# Changing a nanobody against a TusA family sulfurtransferase

The target was a sulfurtransferase TusA family protein from Nitrobacteraceae.

Target sequence: MPVTKLDLTGLKCPLPALMTRKAMKALSVGDRLEVHCTDPLAVIDIPALIQQSGDQIEASERSGDVIVFFIEKRNAAIANRD

Starting nanobody, numbered sequentially: QVQLQESGGGLVQPGGSLTLSCAASGYTDSINYMGWFRQAPGKENEGVAAIKASDGSTTYADSVKGRFTISRDNAKDTVYLRMNSLKPEDTAIYYCASLTFSSTGRGLNMYWGQGTQVTVSS

The predicted pose of the binder on its target:
């Protein structure tokens, strides 16, 4: 499955969440997105966004000030309307 | 599994203050962050503030910096949002949230309270 890396380091809220949403819309089910960010508020913004869209955060890691999220595109967008 | 219970919302005049509380219960040892979101009518949910459980470091949305303070009481697994200098734009339902990593640190669970209404109106 292809993995897209999205470097959002240095960006502040709301940009990391908005750009993650945009990148996820371009993916097909089963594709993966690796998001790198440094805004501490992104630690709650990105998981909230991904939970709402029905996609899945598979893992998260931290290296110094950089937080990395590993996200899988899921076939759940229709269920989220409810 | 974590349960969250908010309190402290209400009606306040512009310039006024409120303090929201959020008590966590259940398997709270796995909480990495607690924080607050808000949703105003017709707008998307937005993050307001977060506090890291391990070291107490805090972060804020730019729109609330200098006016809101997040804090915690580690003994009670409770976080607070002290809101000063409230503006009509702060009117929203405020939600407490906890970010909990799985035991391996690979998956994420986000738990939410029911929300508490804050209305800022003259």
């Amino acid at each position: 499955m292809p993995v897209t890396k999205l470097d959002l380091t240095g960006l502040k809220c709301p940009l990391p969440a908005l750009m993650t949403r945009k990148a996820m819309k371009a993916l097909s089910v089963g594709d993966r997105l690796e998001v790198h960010c440094t805004d501490p508020l992104a630690v709650i913004d990105i998981p909230a966004l991904i939970q709402q869209s029905g996609d899945q955060i598979e893992a998260s890691e931290r290296s110094g000030d950089v937080i990395v999220f590993f996200i899988e595109k899921r076939n759940a967008a229709i269920a989220n309307r409810d | 599994q974590v349960q969250l219970q908010e309190s402290g919302g209400g009606l306040v005049q512009p310039g006024g203050s409120l303090t929201l509380s959020c008590a966590a219960s259940g398997y709270t040892d796995s909480i990495n962050y607690m924080g607050w979101f808000r949703q105003a009518p017709g707008k998307e949910n937005e993050g307001v503030a977060a506090i890291k459980a391990s070291d107490g470091s805090t972060t804020y949305a730019d729109s609330v910096k200098g006016r809101f303070t997040i804090s915690r009481d580690n003994a009670k697994d409770t976080v607070y949002l002290r809101m000063n200098s409230l503006k009509p734009e702060d009117t929203a339902i405020y939600y407490c949230a906890s970010l909990t990593f799985s035991s391996t640190g690979r998956g994420l669970n986000m738990y939410w309270g029911q929300g508490t209404q804050v209305t800022v109106s003259s």

Every structure and effect here was computed, by comparing predicted interfaces, and none was measured.

## Trial 1: M110A

Regarding the target, the M110A variant was a better predicted binder than the starting design. In CDR3, Met110 had packed against target Ile44, Pro47 and Ala48, with a backbone hydrogen bond to Gln51. Alanine only grazed Pro47, but binder Asn45 and Gly47 gained hydrogen bonds to target Gln52 and Asp45, so the nanobody may have settled differently. This became the reference.

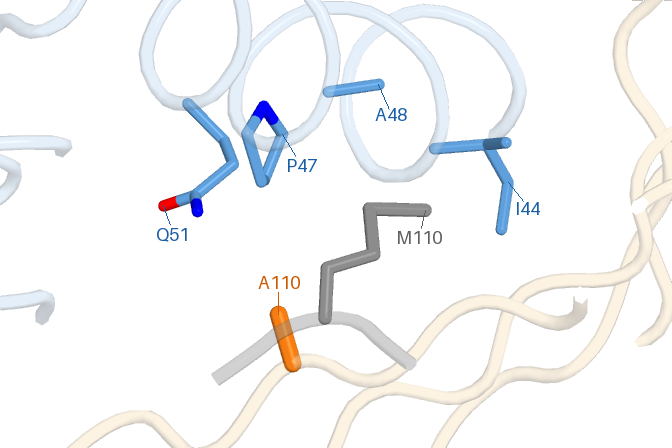
M110A beside target Ile44, Pro47, Ala48 and Gln51, with the old side chain gray, the new one orange and target residues blue. These views use one predicted model apiece and draw its polar contacts as dashes; the text counts only contacts that most of the models share.

## Trial 2: F101Y

F101Y was evaluated, and the predicted verdict was a large loss. Phe101 in CDR3 had rested against target Val43, Ser60, Arg62 and Ile67. With tyrosine, no reliable pose emerged, perhaps because this partly nonpolar site could not accommodate a hydroxyl.

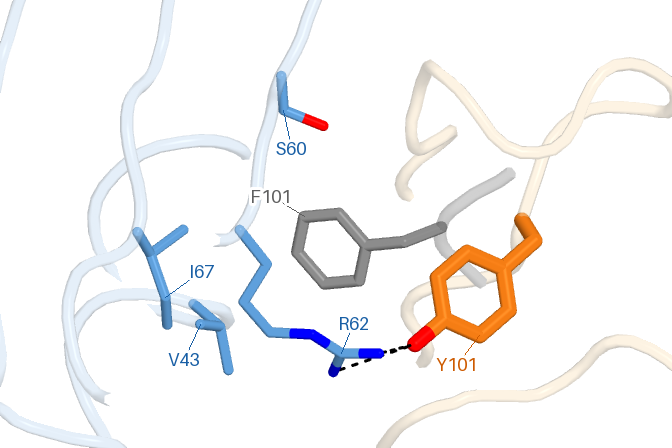
F101Y with target Val43, Ser60, Arg62 and Ile67.

## Trial 3: Y33F

Y33F, applied to the reference, yielded a much looser predicted binder. Tyr33 in CDR1 had packed on target Val43 and Ile67. Phenylalanine kept the ring, yet the complex could not be modelled with confidence. The packing contacts did not explain why the hydroxyl mattered.

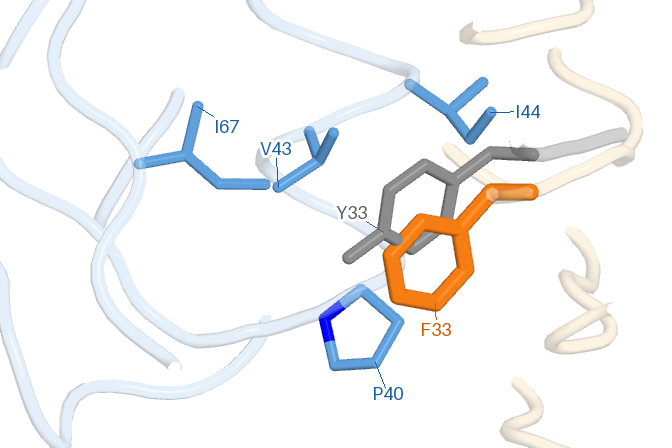
Y33F with target Pro40, Val43, Ile44 and Ile67.

## Trial 4: D29S, S30N and K52E

As for D29S with S30N and K52E, the variant was predicted to bind far worse. Neither Asp29 and Ser30 in CDR1 nor Lys52 in CDR2 had held a steady target contact, so no lost interaction accounted for the uncertain pose that resulted.

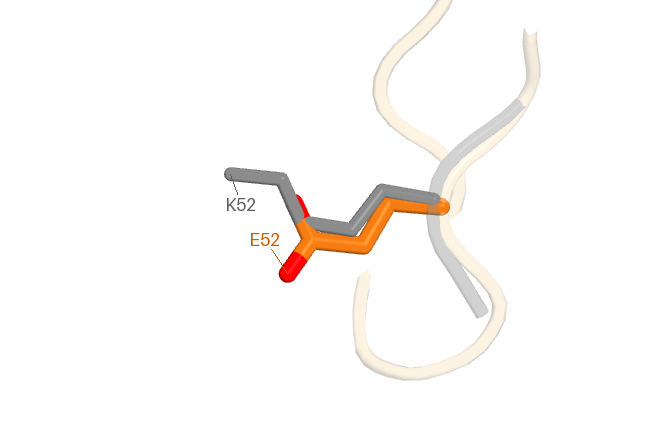
K52E laid onto the earlier design's pose, with no target residue close enough to draw.

## Trial 5: K52E

The K52E variant was a far worse predicted binder than the reference. Reversing this CDR2 charge was enough by itself to leave the pose unresolved, although Lys52 had no stable partner on the target. The contacts offered no explanation.

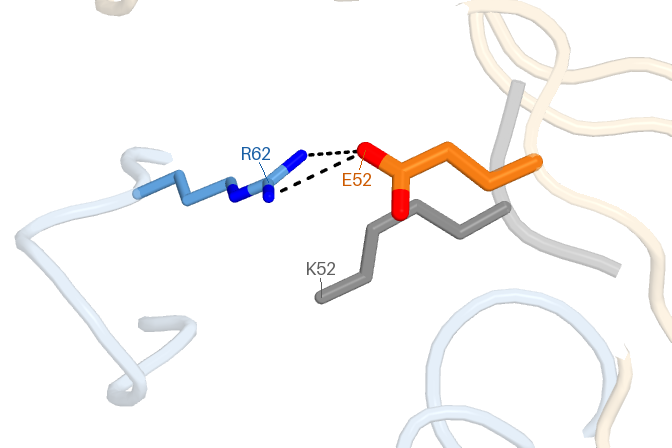
K52E with target Arg62.

## Trial 6: Y33L, G35Y and R106F

Y33L, G35Y and R106F were evaluated together. The predicted verdict was a heavy loss, with no dependable pose. Arg106 in CDR3 had formed a salt bridge with target Glu61, which phenylalanine cannot make, and a backbone hydrogen bond with Ser60. CDR1 also lost its ring at 33 and gained bulk where Gly35 had brushed target Ile44. Any of these could have been responsible.

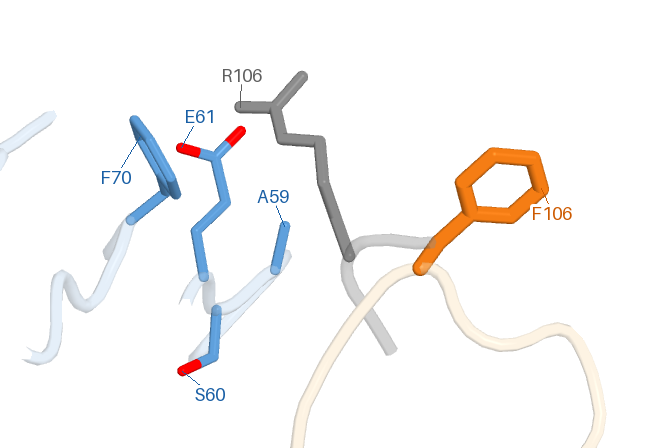
R106F laid onto the earlier design's pose, with target Ala59, Ser60, Glu61 and Phe70.

## Trial 7: L99W

L99W yielded a binder expected to be much looser than the reference. Leu99 in CDR3 had sat against target Val43, Ile44 and Pro47. Tryptophan gave no trustworthy pose, possibly because its double ring fitted poorly against that helix.

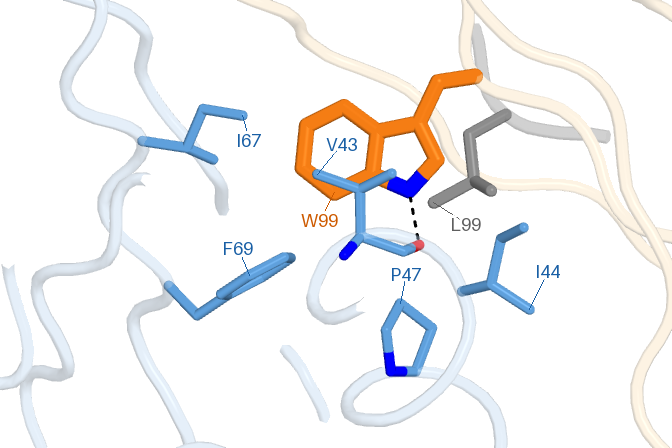
L99W with target Val43, Ile44, Pro47, Ile67 and Phe69.

## Trial 8: N32D, A50Y and L99I

With N32D, A50Y and L99I, predicted binding was far worse. Ile99 kept leucine's partners, Tyr50 in CDR2 reached target Leu41 as well as Pro40, and Asp32 in CDR1 lost a glancing contact with target Arg62. Elsewhere, binder Phe101 left Val43 and Ile67, and Arg106 lost its backbone bond to Ser60. Disturbing CDR3 seemed to outweigh the added packing.

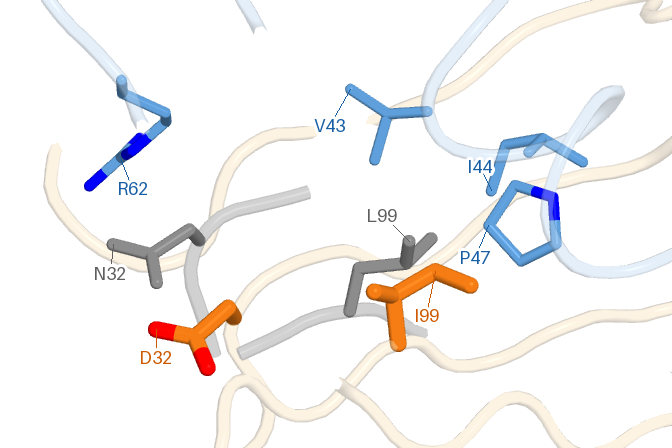
L99I and N32D with target Val43, Ile44, Pro47 and Arg62.

## Trial 9: D55N, S57A and A110L

The D55N, S57A and A110L variant was a much worse binder in the prediction. The two CDR2 positions had no steady contacts before or after. Leu110 packed on target Pro47 and Ala48 and restored the backbone bond to Gln51. However, binder Asn45 lost its bond to target Gln52, while binder Leu99 and Phe101 lost Ile44 and Val43, respectively. The local gain apparently did not cover these losses.

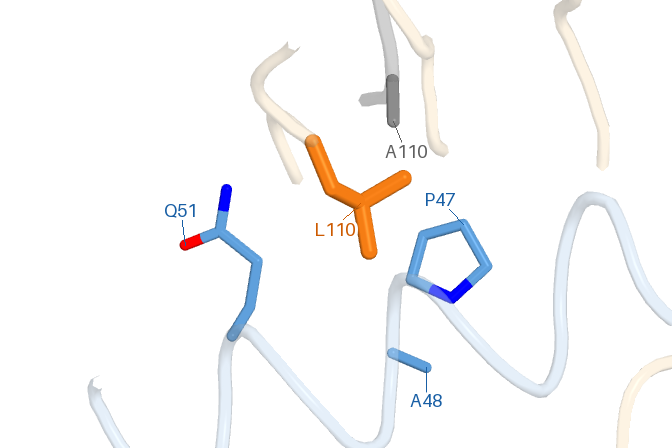
A110L with target Pro47, Ala48 and Gln51.

## Trial 10: A97V

For A97V, the computed verdict was a large loss. At the base of CDR3, both alanine and valine packed on target Ile44, but the variant lost the backbone bond between binder Arg106 and target Ser60. The branched side chain may have nudged the loop out of place.

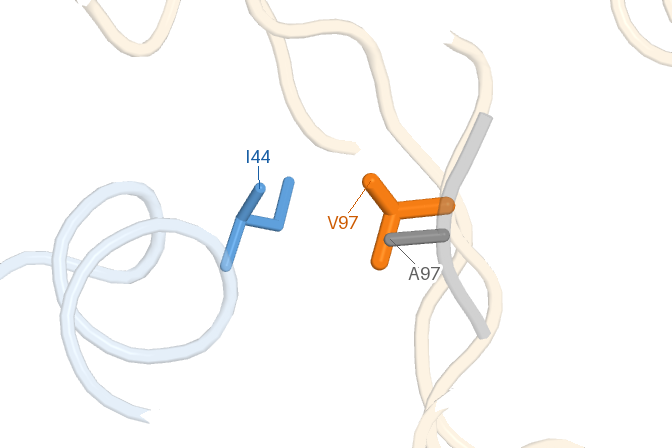
A97V with target Ile44.

## Trial 11: L99H, S102G and A110F

L99H, S102G and A110F together yielded a tighter predicted binder, and the pose shifted. His99 kept target Val43, gave up Ile44 and Pro47, and hydrogen-bonded to Ser60. Gly102 paired with the Ser60 backbone, where serine had made no steady contact, while binder Arg106 lost its own bond there. Phe110 covered target Ile44, Pro47 and Ala48.

CDR3 seemed to have found a new fit, with polar groups facing the target's strand and an aromatic ring on its helix, though no change could be credited alone. All three were carried into the new reference.

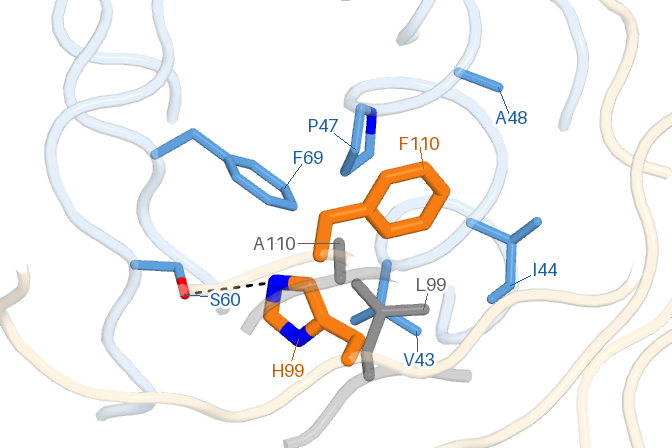
L99H and A110F with target Val43, Ile44, Pro47, Ala48, Ser60 and Phe69.

## Trial 12: K52E

On this reference, K52E was predicted to bind the target better. Lys52 now lay near target Arg62, a like charge, and glutamate replaced that pairing with a salt bridge. Binder Tyr33 also gained a hydrogen bond to Arg62, and binder Asp62 a salt bridge with target Lys12. The contrast with trial 5 suggested that the acid helped only once the pose held it near the arginine. The variant became the reference.

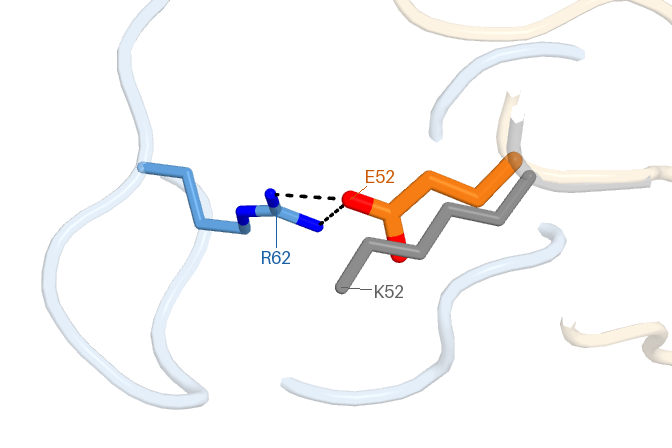
K52E with target Arg62.

## Trial 13: E52Q, H99W and F101N

The E52Q, H99W and F101N variant was a far worse predicted binder than the reference. Gln52 reduced the salt bridge with target Arg62 to a hydrogen bond. Trp99 still bonded to target Ser60 but lost Phe69 and the bond to the Val43 backbone. Asn101 only skimmed Ser60, where phenylalanine had spanned Val43, Ser60, Glu61 and Arg62. Binder Gly102 and Thr104 also lost their backbone pairing, so the damage could not be assigned to one change.

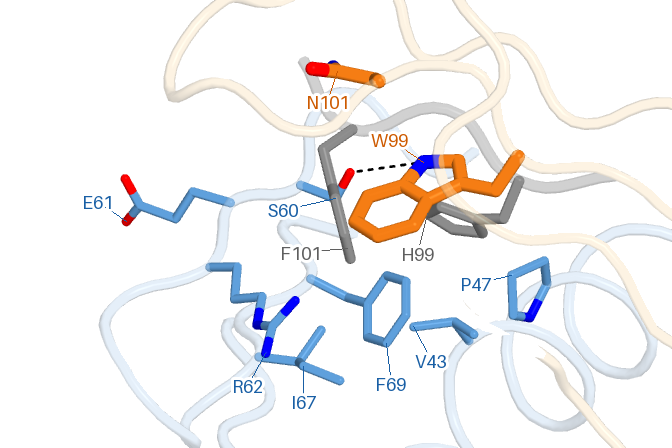
H99W and F101N with target Val43, Pro47, Ser60, Glu61, Arg62, Ile67 and Phe69.

## Trial 14: T59Y, F101Y and T104N

T59Y, F101Y and T104N were evaluated as a set, and the predicted verdict was a steep loss. Tyr59 in CDR2 packed on target Pro40, as threonine had. Tyr101 held none of phenylalanine's contacts, and Asn104 lost threonine's hydrogen bonds to the target Glu58 backbone. Binder Gly102 also let go of Ser60. Trial 2 made Tyr101 a plausible culprit.

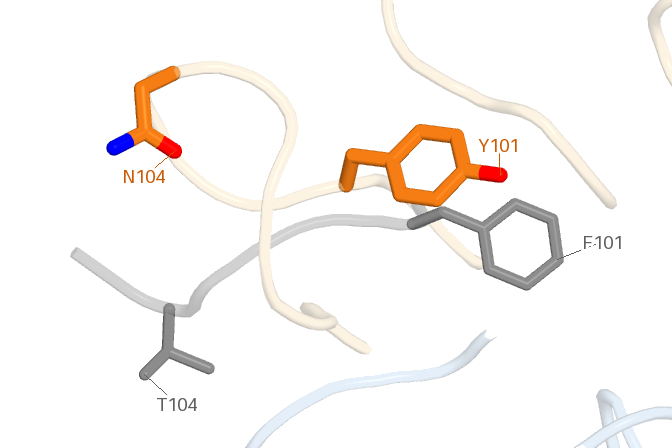
F101Y and T104N, with the old binder laid onto the new pose and no target residue close enough to draw.

## Trial 15: F101H

F101H, applied alone, yielded a far looser modelled binder. Histidine made no lasting target contact, binder His99 lost target Phe69, and Gly102 lost its backbone bond to Ser60. A nonpolar phenyl ring at 101 appeared to anchor the surrounding loop in a way that a smaller, polar ring could not.

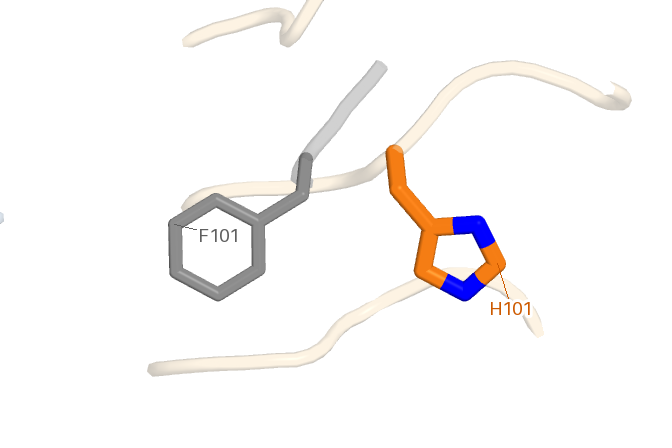
F101H, with the old binder laid onto the new pose and no target residue close enough to draw.

## Trial 16: T104V

As for T104V, it was predicted to bind about the same as the reference, which stayed in place. Valine, similar in shape but lacking a hydroxyl, lost both kinds of hydrogen bond to target Glu58, while binder Arg106 picked up packing on Gln56. Those bonds were apparently dispensable or compensated.

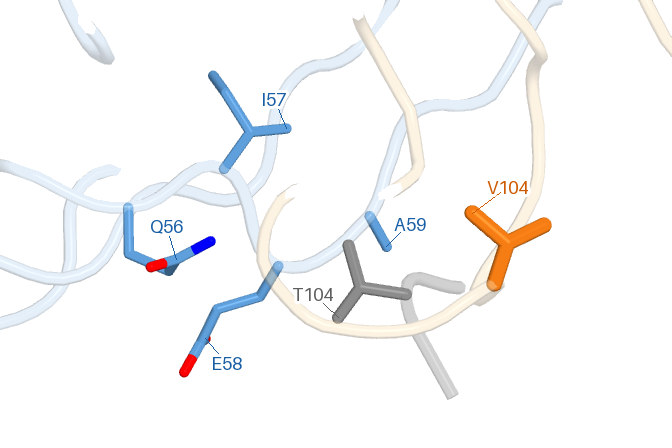
T104V with target Gln56, Ile57, Glu58 and Ala59.

## Trial 17: E52K, G102S and S103R

The E52K, G102S and S103R variant was a much worse predicted binder than the reference. Lys52 again put a positive charge near target Arg62, undoing the change of trial 12. Ser102 lost glycine's backbone bond to target Ser60, and Arg103 lost serine's light touch on Glu58 and Ala59. Charge repulsion and weaker strand pairing probably both contributed.

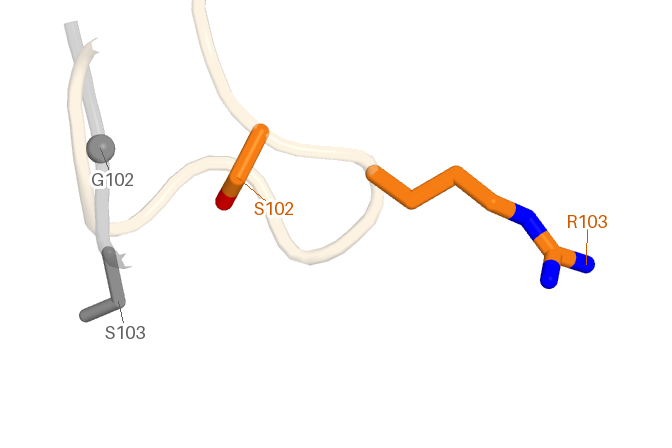
G102S and S103R, with the old binder laid onto the new pose and no target residue close enough to draw.

## The best design

The best design came from trial 12 and differed from the start by K52E, L99H, S102G and M110F. It was predicted to bind far better than the starting nanobody, with a confidently modelled interface.

Final sequence: QVQLQESGGGLVQPGGSLTLSCAASGYTDSINYMGWFRQAPGKENEGVAAIEASDGSTTYADSVKGRFTISRDNAKDTVYLRMNSLKPEDTAIYYCASHTFGSTGRGLNFYWGQGTQVTVSS

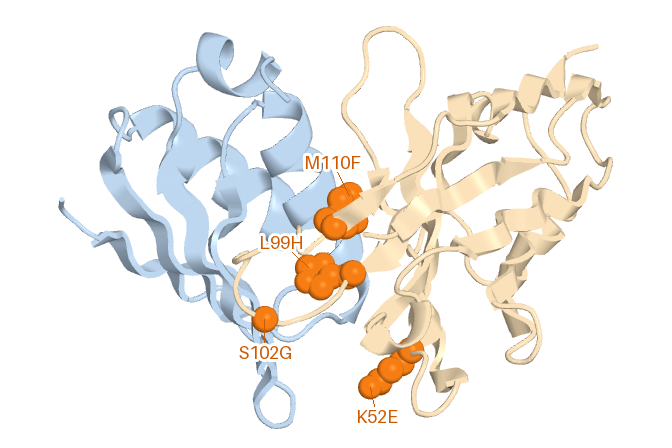
The whole final complex, with the target pale blue, the binder pale orange and side chains that differ from the start as orange spheres.

## What this target wants from a binder

The predictions favored nonpolar cover for the target's helix from Val43 to Ala48, supplied by binder Tyr33, Phe37, Phe101 and Phe110. Phenylalanine at 101 was the clearest preference, since every replacement fared badly. Along the neighboring strand, they favored hydrogen bonds to target Ser60 from binder His99 and the Gly102 backbone. His99, Gly102 and Phe110 succeeded as a set, whereas position 104 accepted threonine or valine.

Acidic binder residues met the target's basic ones: Glu52 with Arg62, Glu44 with Arg21, and Asp62 with Lys12. Only Glu52 was tested directly, and it helped only after CDR3 had been remodelled.

The predictions disfavored polar replacements at 101, removing the Tyr33 hydroxyl, tryptophan at 99, valine at 97 and, in the final pose, lysine at 52. Added packing at one position did not pay off when CDR3 lost its hold on target Val43 or Ser60.